# Substitutions in a minibinder against peptide deformylase

The surface covered by the binder lay across several strands of peptide deformylase, the loops beside them and parts of nearby helices, and it mixed charged side chains with nonpolar patches. The enzyme, here from a bacterium of the PVC group, removes the formyl group from newly made proteins. Every structure and binding outcome below was computed, with no laboratory measurement behind it.

Target sequence: MSLPICTYGNPVLRQKAVEVMNVDAEIHELVKDMFETMYAEKGVGLAAEQVGRTERIFIVDIPADSDVGDDGRRENPAVEMPLVFINPKITGHTEEIQVGPEGCLSFPDIFANVERWYEVDAEYIDRDGLPRTIHAKGLLARAIQHELDHLDGVLLVDRMSHVKKVAIGGKLKRLVKETKKAL

Starting binder, a 93-residue helical miniprotein: MEEIDIEFLKNLSYFEILKKILKVVNKEVKDIHYSAIMHSLRRYEGDEEKEKFILEVIIEEMIEYIKEKKDPSERTRKVIRFLREVLKFLEEN

Co-folded model of the target and the binder:
């Protein structure tokens, strides 16, 4: 079942996510609903807090044709989509930075340039309850960093430049008002 | 190869226009990564008004990034001028 997206101004987005102790039937149902929600909104990533849950879970599904660098080659050819990240953490990164626009389903019609590590390593529990590691580059690395931020209550507005935040201050204020009306 | 005939853009989808822009920009400004930018437009595929809006936002963000992060040069001025010409084209269509 597709779930409502929590937008900026909803206090749930600022909570630190709670670790999942057992990957059980309730977790499987949440993951299923999260995928349905993400696909309906045409996102490549979604964190549980964006659907009003506080489990330490995010999902990622990057289309193969979006996983392509400027040389035309796949950046993460060995990674099969979709991915479920339970209790994730970044364990390492390279020094290279990527810069580019990020959007977020919790910030409708808002985009900002955000600096992210180009490559990251992460550990997580998968949807079957098994420990996994991943080495990710490019858009996948960006998505992992973006969604992990959500689990720590860190939002797009925290990553944009001060100049950008001032420039869209009115838009952010209106979004918060609309969110609070819907609560 | 760095110059794009603006009249040629009339025959391209917004997604194809973005691909052309990225080839020009990445040749001159290397640290803008392709996959994140392409996805930003693809999210609104099928909604022409949203595609146009997002393409305009992407171009504006590229211009602001180049102005903020790069020393002024004839190369960077040429890239900014090109991006502004594409914006003008989008307003006409």
């Amino acid at each position: 079942m597709s779930l409502p997206i929590c937008t900026y101004g909803n206090p749930v987005l600022r909570q630190k996510a709670v670790e999942v102790m057992n990957v059980d039937a309730e977790i499987h149902e949440l993951v299923k609903d999260m995928f349905e929600t993400m696909y309906a909104e045409k996102g490549v990533g979604l964190a549980a807090e964006q659907v009003g849950r506080t489990e330490r879970i995010f999902i990622v599904d990057i289309p193969a044709d979006s996983d392509v660098g400027d040389d035309g080659r796949r950046e993460n050819p060995a990674v099969e989509m979709p991915l479920v990240f339970i209790n994730p953490k970044i364990t390492g990164h390279t020094e290279e930075i990527q810069v580019g626009p990020e959007g977020c389903l919790s910030f409708p019609d808002i985009f900002a340039n955000v600096e992210r590590w180009y490559e990251v390593d992460a550990e997580y529990i998968d949807r079957d309850g098994l420990p996994r590691t991943i080495h990710a580059k490019g858009l996948l690395a960006r998505a992992i960093q973006h969604e992990l931020d959500h689990l720590d209550g860190v939002l797009l507005v925290d990553r944009m430049s001060h100049v950008k935040k001032v420039a869209i201050g009115g838009k952010l204020k209106r979004l918060v008002k609309e969110t609070k009306k819907a609560l | 190869m760095e110059e794009i005939d603006i009249e040629f853009l009339k025959n391209l989808s917004y997604f194809e226009i973005l691909k052309k822009i990225l080839k020009v920009v990445n040749k001159e400004v290397k640290d803008i990564h392709y996959s994140a930018i392409m996805h930003s437009l693809r999210r609104y595929e099928g909604d022409e008004e949203k595609e146009k809006f997002i393409l305009e936002v992407i171009i504006e963000e590229m211009i602001e990034y180049i102005k903020e992060k790069k020393d002024p040069s004839e190369r960077t001025r040429k890239v900014i001028r090109f991006l502004r010409e594409v914006l003008k084209f989008l307003e006409e269509n």

Each round made one or two substitutions in the incumbent, the best design so far, and compared the result with it.

## The binder's third helix

Round 1 made H39K, exchanging a histidine ring in the binder's helix 3 for a long, positively charged chain. The starting design could not be placed reliably on the target, so His39 had no known partners. Predicted affinity decreased. The variant could not be placed either, leaving no contacts to explain the result, and His39 stayed.

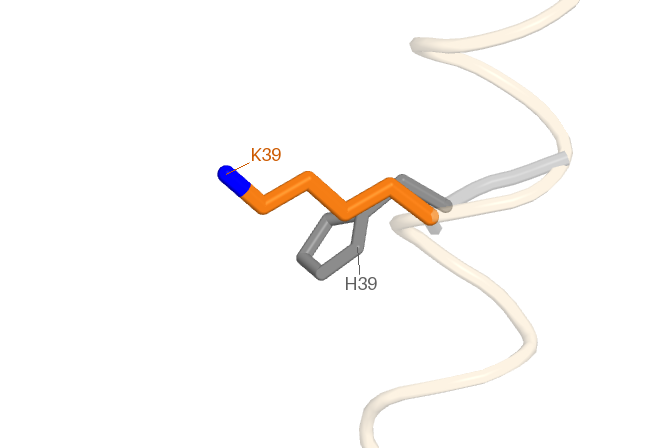
H39K, with the old binder laid onto the new pose and no target residue near enough to draw; close-ups show the old side chain in gray, the new one in orange and target residues in blue. Only one of the repeated predictions is pictured each time, with dashes for its possible hydrogen bonds; some don't hold up in repeat predictions, and the text doesn't count them.

Round 2 tried Y34S at the start of the same helix, where the contacts of Tyr34 were likewise unknown. By the model, this variant was more likely to bind, and it became the incumbent. It also took up a well-defined position, with Ser34 hydrogen-bonding to the target's Asp70 through both backbone and side chain. A serine hydroxyl lies close to the main chain, so the two can probably serve one acidic partner together, which tyrosine's distant hydroxyl could hardly do.

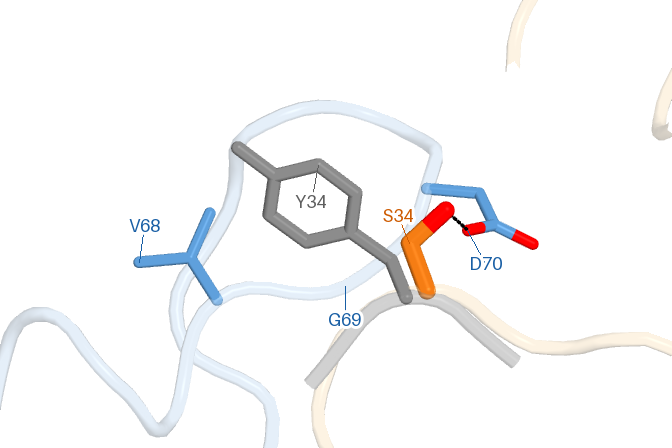
Y34S beside the target's Val68, Gly69 and Asp70.

## Where helices 3 and 4 faced the target

In round 3, I58M replaced a helix 4 isoleucine that only grazed the target's Pro101. Predicted affinity was essentially unchanged. Met58 reached farther and packed against Pro101 and Phe111, but the binder's His33 lost its hydrogen bond to Glu96, and its Ser35 lost those to Glu75 and the Leu139 backbone. Gains and losses may have cancelled. Ile58 was retained.

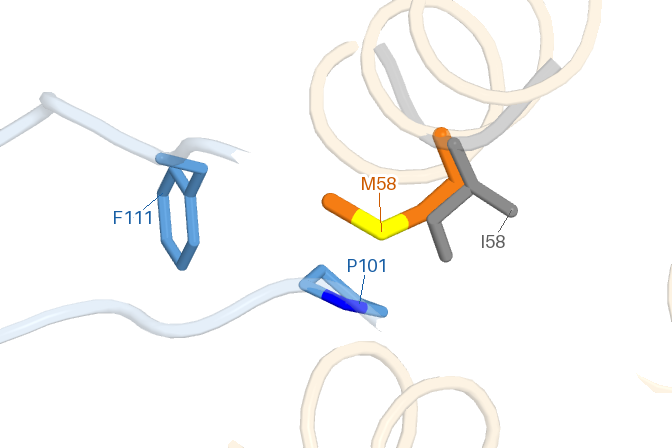
I58M with the target's Pro101 and Phe111.

Round 4 combined S34N/I58S, changing the serine bonded to the target's Asp70 and the isoleucine at the edge of Pro101. The pair lowered predicted affinity, and the binder's placement became uncertain. Asparagine might have fitted Asp70 poorly, or serine might have left too little nonpolar bulk at position 58. The effects could not be separated, and neither substitution was kept.

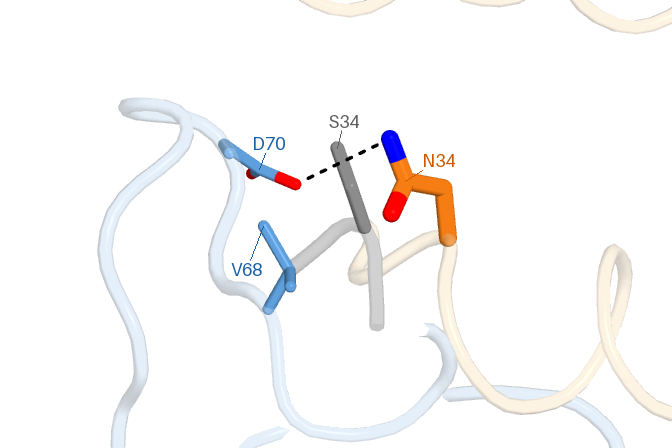
S34N near the target's Val68 and Asp70.

The substitution in round 5 was R42T, in helix 3. The binder's Arg42 had lain against the target's Asp65 and formed a salt bridge with it. The model rated the variant less likely to bind and gave it no dependable position. Threonine is short and uncharged, so it presumably could not replace that pairing. Arg42 remained.

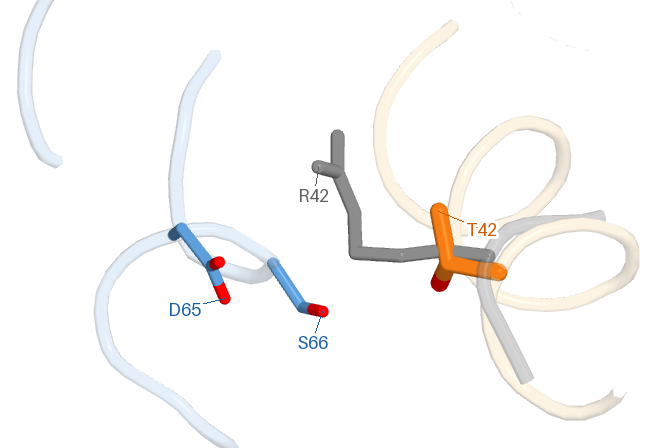
R42T with the target's Asp65 and Ser66.

Round 6 introduced Y65S in helix 4, where the binder's Tyr65 rested on the target's Val99. Predicted affinity fell, and no clear binding arrangement emerged. An aromatic ring offers a valine a broad nonpolar face, which serine probably was too small to supply. The incumbent kept its tyrosine.

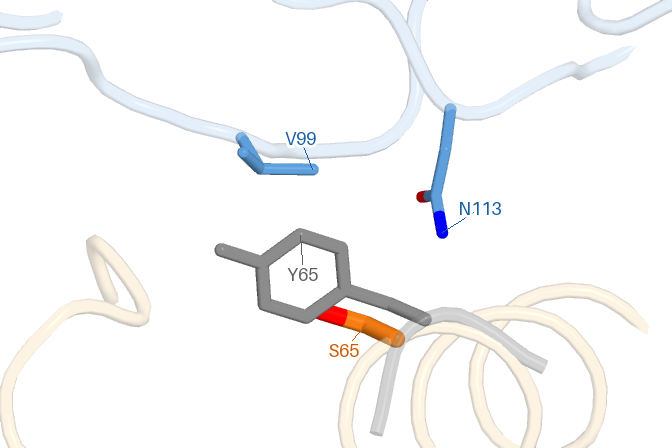
Y65S near the target's Val99 and Asn113.

Round 7 tested S40K at a helix 3 serine that made only slight contact with the target's Pro101. The result was a large decrease in predicted affinity, with no trustworthy placement, and lysine was rejected. A residue with little contact may still have little room: a long, charged chain here could have crowded the target or been buried without a partner.

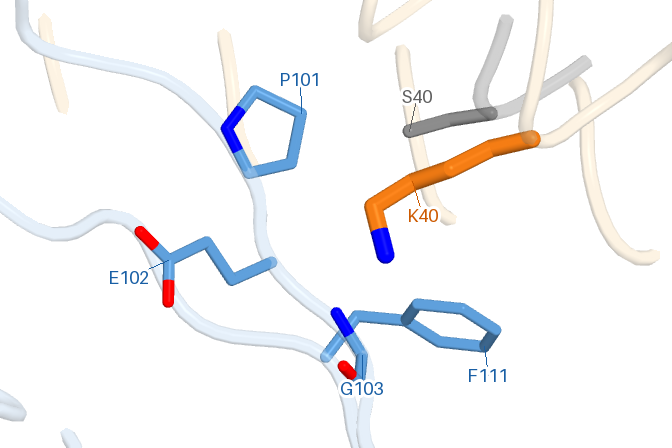
S40K among the target's Pro101, Glu102, Gly103 and Phe111.

In round 8, Y44F removed the hydroxyl from a helix 3 ring that packed against the target's Phe111. The variant was about as likely to bind as the incumbent, by the model. Phe44 preserved the packing, suggesting that the hydroxyl mattered little. Elsewhere, the binder's Val57 gained contact with Phe111 and its Glu61 with Ala112, while the hydrogen bonds from His33 to the target's Glu96 and from Ser35 to its Leu139 backbone disappeared. Tyr44 stayed.

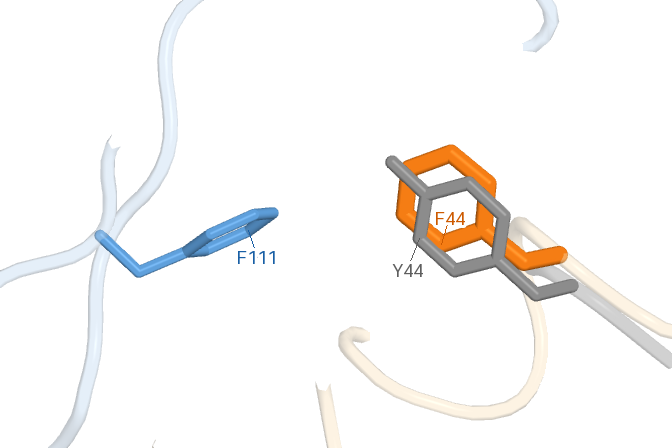
Y44F with the target's Phe111.

Round 9 made I37A, shortening a helix 3 side chain that lay on the target's Pro101. Predicted affinity increased greatly, and the variant took over as incumbent. Ala37 still packed on Pro101, and the neighboring Ala36 now met the target's Gly100. The smaller side chain probably let the helix settle closer to the strand. The gain came even though His33 lost its hydrogen bond to the target's Glu96 and Ser35 its bonds to Glu75 and the Leu139 backbone, so these were apparently dispensable.

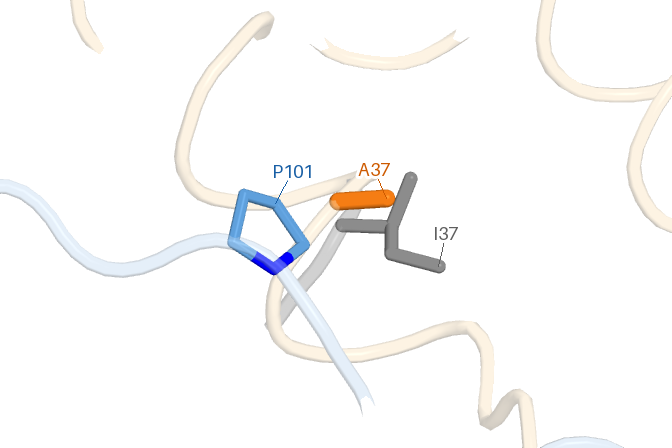
I37A against the target's Pro101.

## Helix 4 and the strands around Val99 and Asn113

Round 10 returned to the binder's Tyr65, still lying on the target's Val99, with Y65F. The model judged this design less likely to bind, and it was set aside. Phe65 packed on Val99 just as tyrosine had, so the contacts did not explain the decrease. The hydroxyl seemed to contribute something, although no partner for it was identified.

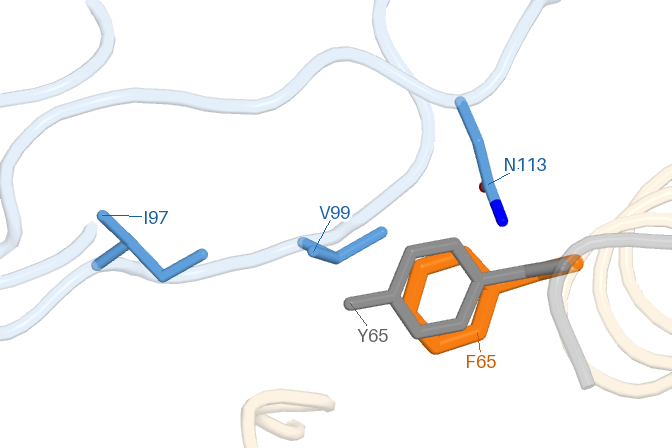
Y65F with the target's Ile97, Val99 and Asn113.

Round 11 put Y65N at the same position, replacing the ring on Val99 with a small amide. Predicted affinity dropped steeply, and the binder could no longer be located with confidence. Taken together, serine, phenylalanine and asparagine suggested that neither polarity nor a ring was sufficient alone. Tyrosine, which offers both, was kept.

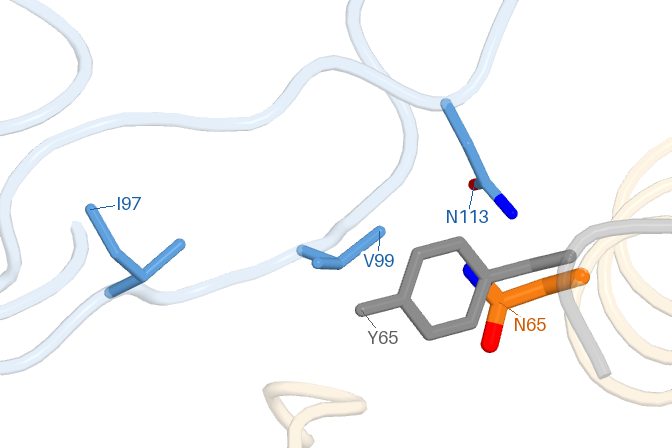
Y65N with the target's Ile97, Val99 and Asn113.

Round 12 paired I32V/E61L. The binder's Ile32, in the loop before helix 3, brushed the target's Asp70 and Val99. Its Glu61, in helix 4, packed against Asn113 and Lys164, hydrogen-bonded to the Asn113 backbone and formed a salt bridge with Lys164. There was no appreciable change in predicted affinity, and the incumbent stood.

Val32 made the same light contacts. Leu61 packed against the target's Pro101, Phe111, Ala112 and Asn113, with a backbone hydrogen bond to Asn113, while the binder's Glu64 took over the salt bridge to Lys164. However, packing was lost between Ala36 and the target's Gly100, Tyr44 and its Phe111, and Ile58 and its Pro101. The contacts seemed to have been redistributed without net benefit.

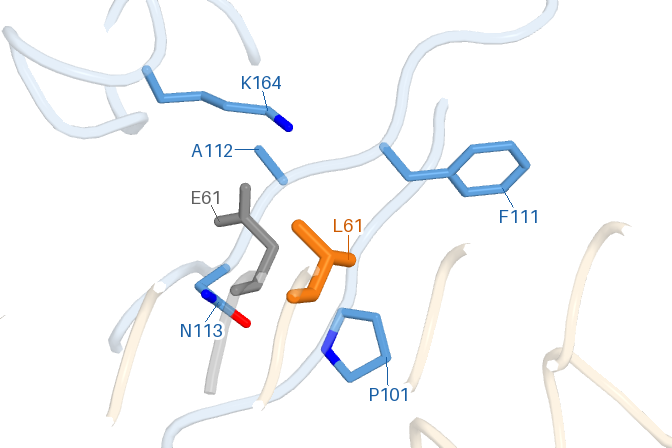
E61L with the target's Pro101, Phe111, Ala112, Asn113 and Lys164.

## Basic residues of the binder

Round 13 tried R43M in helix 3, where Arg43 hydrogen-bonded to the backbone of the target's Glu41 and Lys42. Predicted affinity held steady. Met43 lacked those bonds and merely skimmed Lys42, so they probably added little, as often happens when water can satisfy the same groups. Arg43 was carried forward.

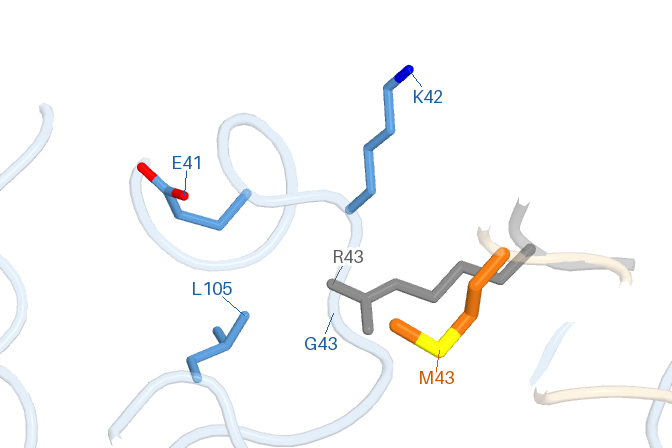
R43M near the target's Glu41, Lys42, Gly43 and Leu105.

In round 14, K50R changed a helix 4 lysine that formed a salt bridge with the target's Asp109. By the model, binding was neither more nor less likely. Arg50 made the same bridge, suggesting that either positive side chain could serve, and Lys50 stayed.

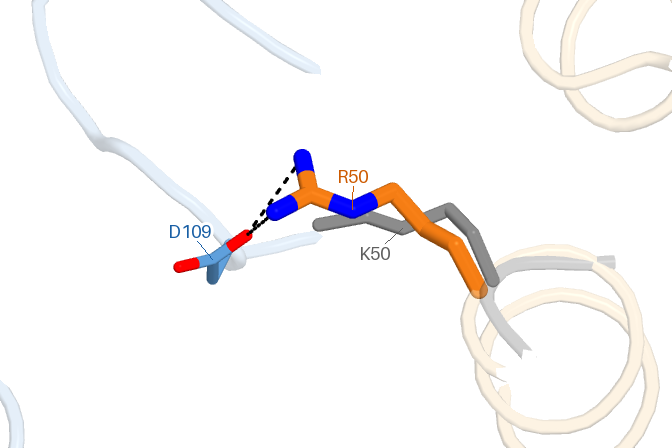
K50R with the target's Asp109.

## From helix 2 to the strands at Ile97 and Pro101

Round 15 made A37V, adding two methyl groups to the binder alanine that sat on the target's Pro101. This caused a large decrease in predicted affinity, and Ala37 was retained. Val37 still touched Pro101, but Ala36 left the target's Gly100, Asp31 came off Ile97, and Ile58 came off Pro101. New contacts from the binder's His33 to Glu75 and Gly138, and a hydrogen bond from its Glu61 to Asn113, did not compensate. Like the original isoleucine, valine branches close to the backbone and probably propped the helix away from the strand.

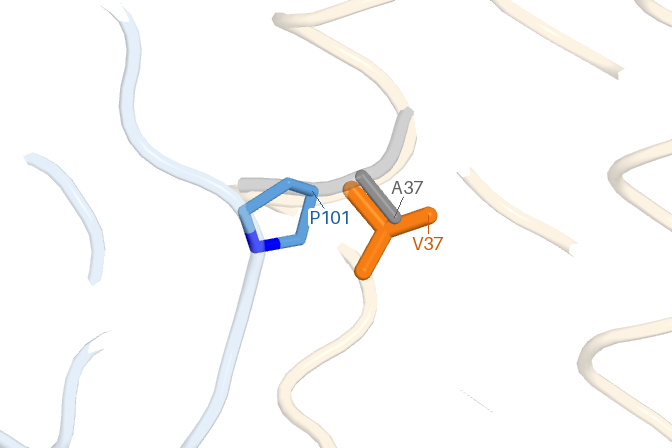
A37V against the target's Pro101.

Round 16 tested D31Q in the binder's loop. Asp31 packed against the target's Ile97, and its backbone hydrogen-bonded to that of Val99. The variant was far less likely to bind, according to the model, and was discarded. Gln31 kept the backbone bond but lost the Ile97 contact. That loss may have contributed, and the short, charged aspartate may also have helped shape the loop, but the contacts alone hardly accounted for so large an effect.

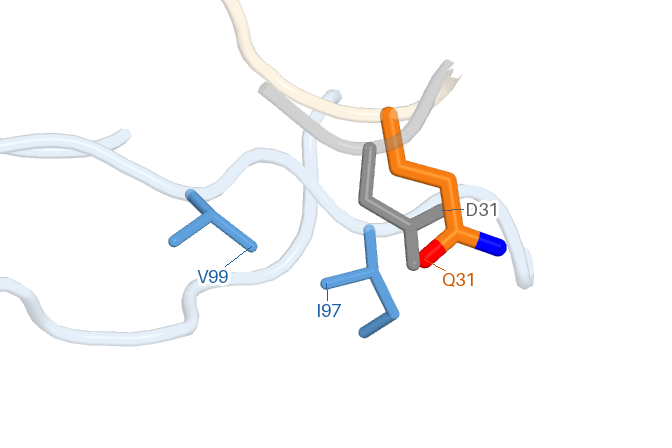
D31Q with the target's Ile97 and Val99.

Round 17 combined N26Y/E61L. The binder's Asn26, in helix 2, scarcely reached the target's Asp70, while Glu61 still engaged Asn113 and Lys164. Predicted affinity increased, and both substitutions entered the incumbent. Tyr26 packed against Asp70, and the binder's His33 gained packing and a hydrogen bond there too. Leu61 made the same contacts as in round 12, and Glu64 again paired with the target's Lys164, while Tyr44 left Phe111 and Ile58 left Pro101. Since E61L had been neutral alongside I32V, fuller coverage of Asp70 was a plausible explanation, but neither substitution was tested alone.

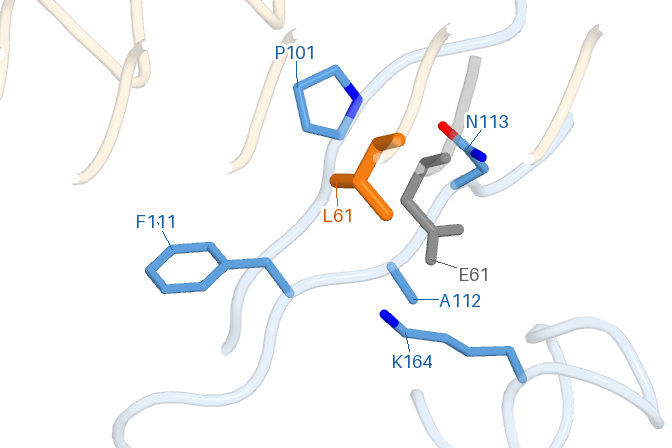
E61L, made together with N26Y, with the target's Pro101, Phe111, Ala112, Asn113 and Lys164.

## The interface as a whole

The best design overall carried N26Y/Y34S/I37A/E61L. It was predicted to be far more likely to bind than the starting design, and its interface was modelled with confidence.

Final binder: MEEIDIEFLKNLSYFEILKKILKVVYKEVKDIHSSAAMHSLRRYEGDEEKEKFILEVIIELMIEYIKEKKDPSERTRKVIRFLREVLKFLEEN

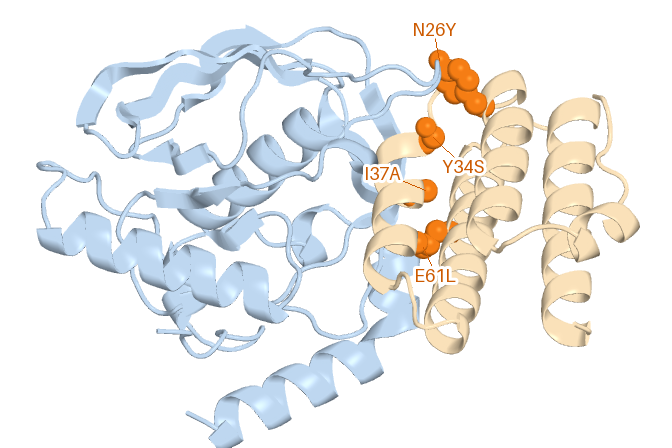
The whole final complex, with the target in pale blue, the binder in pale orange and the side chains that differ from the start as orange spheres.

The predictions favored a close fit over the target's Gly100 and Pro101, with alanine at binder position 37 and a small serine at 40. Around the target's Asp70, they favored Ser34 as a compact hydrogen-bond donor, joined in the final model by His33 and Tyr26. Along the strand at Val99, the binder's Asp31 and His33 supplied backbone hydrogen bonds, and tyrosine was preferred at 65 over every replacement tried.

They also favored keeping the binder's Arg42 opposite the target's Asp65, and its His39, which in the final model packed against Val44, Ser66 and Leu139 and hydrogen-bonded to Ser66. The nonpolar Ile54, Val57 and Leu61 covered the target's Phe111, with Glu64 meeting Lys164, although the separate value of these contacts was not established. Binder positions 43, 44, 50 and 58 each tolerated a substitution of broadly similar size.

The predictions argued against branched side chains at binder position 37, a return to tyrosine at 34, lysine at 39 or 40, glutamine at 31, threonine at 42, and loss of either the ring or the hydroxyl at 65.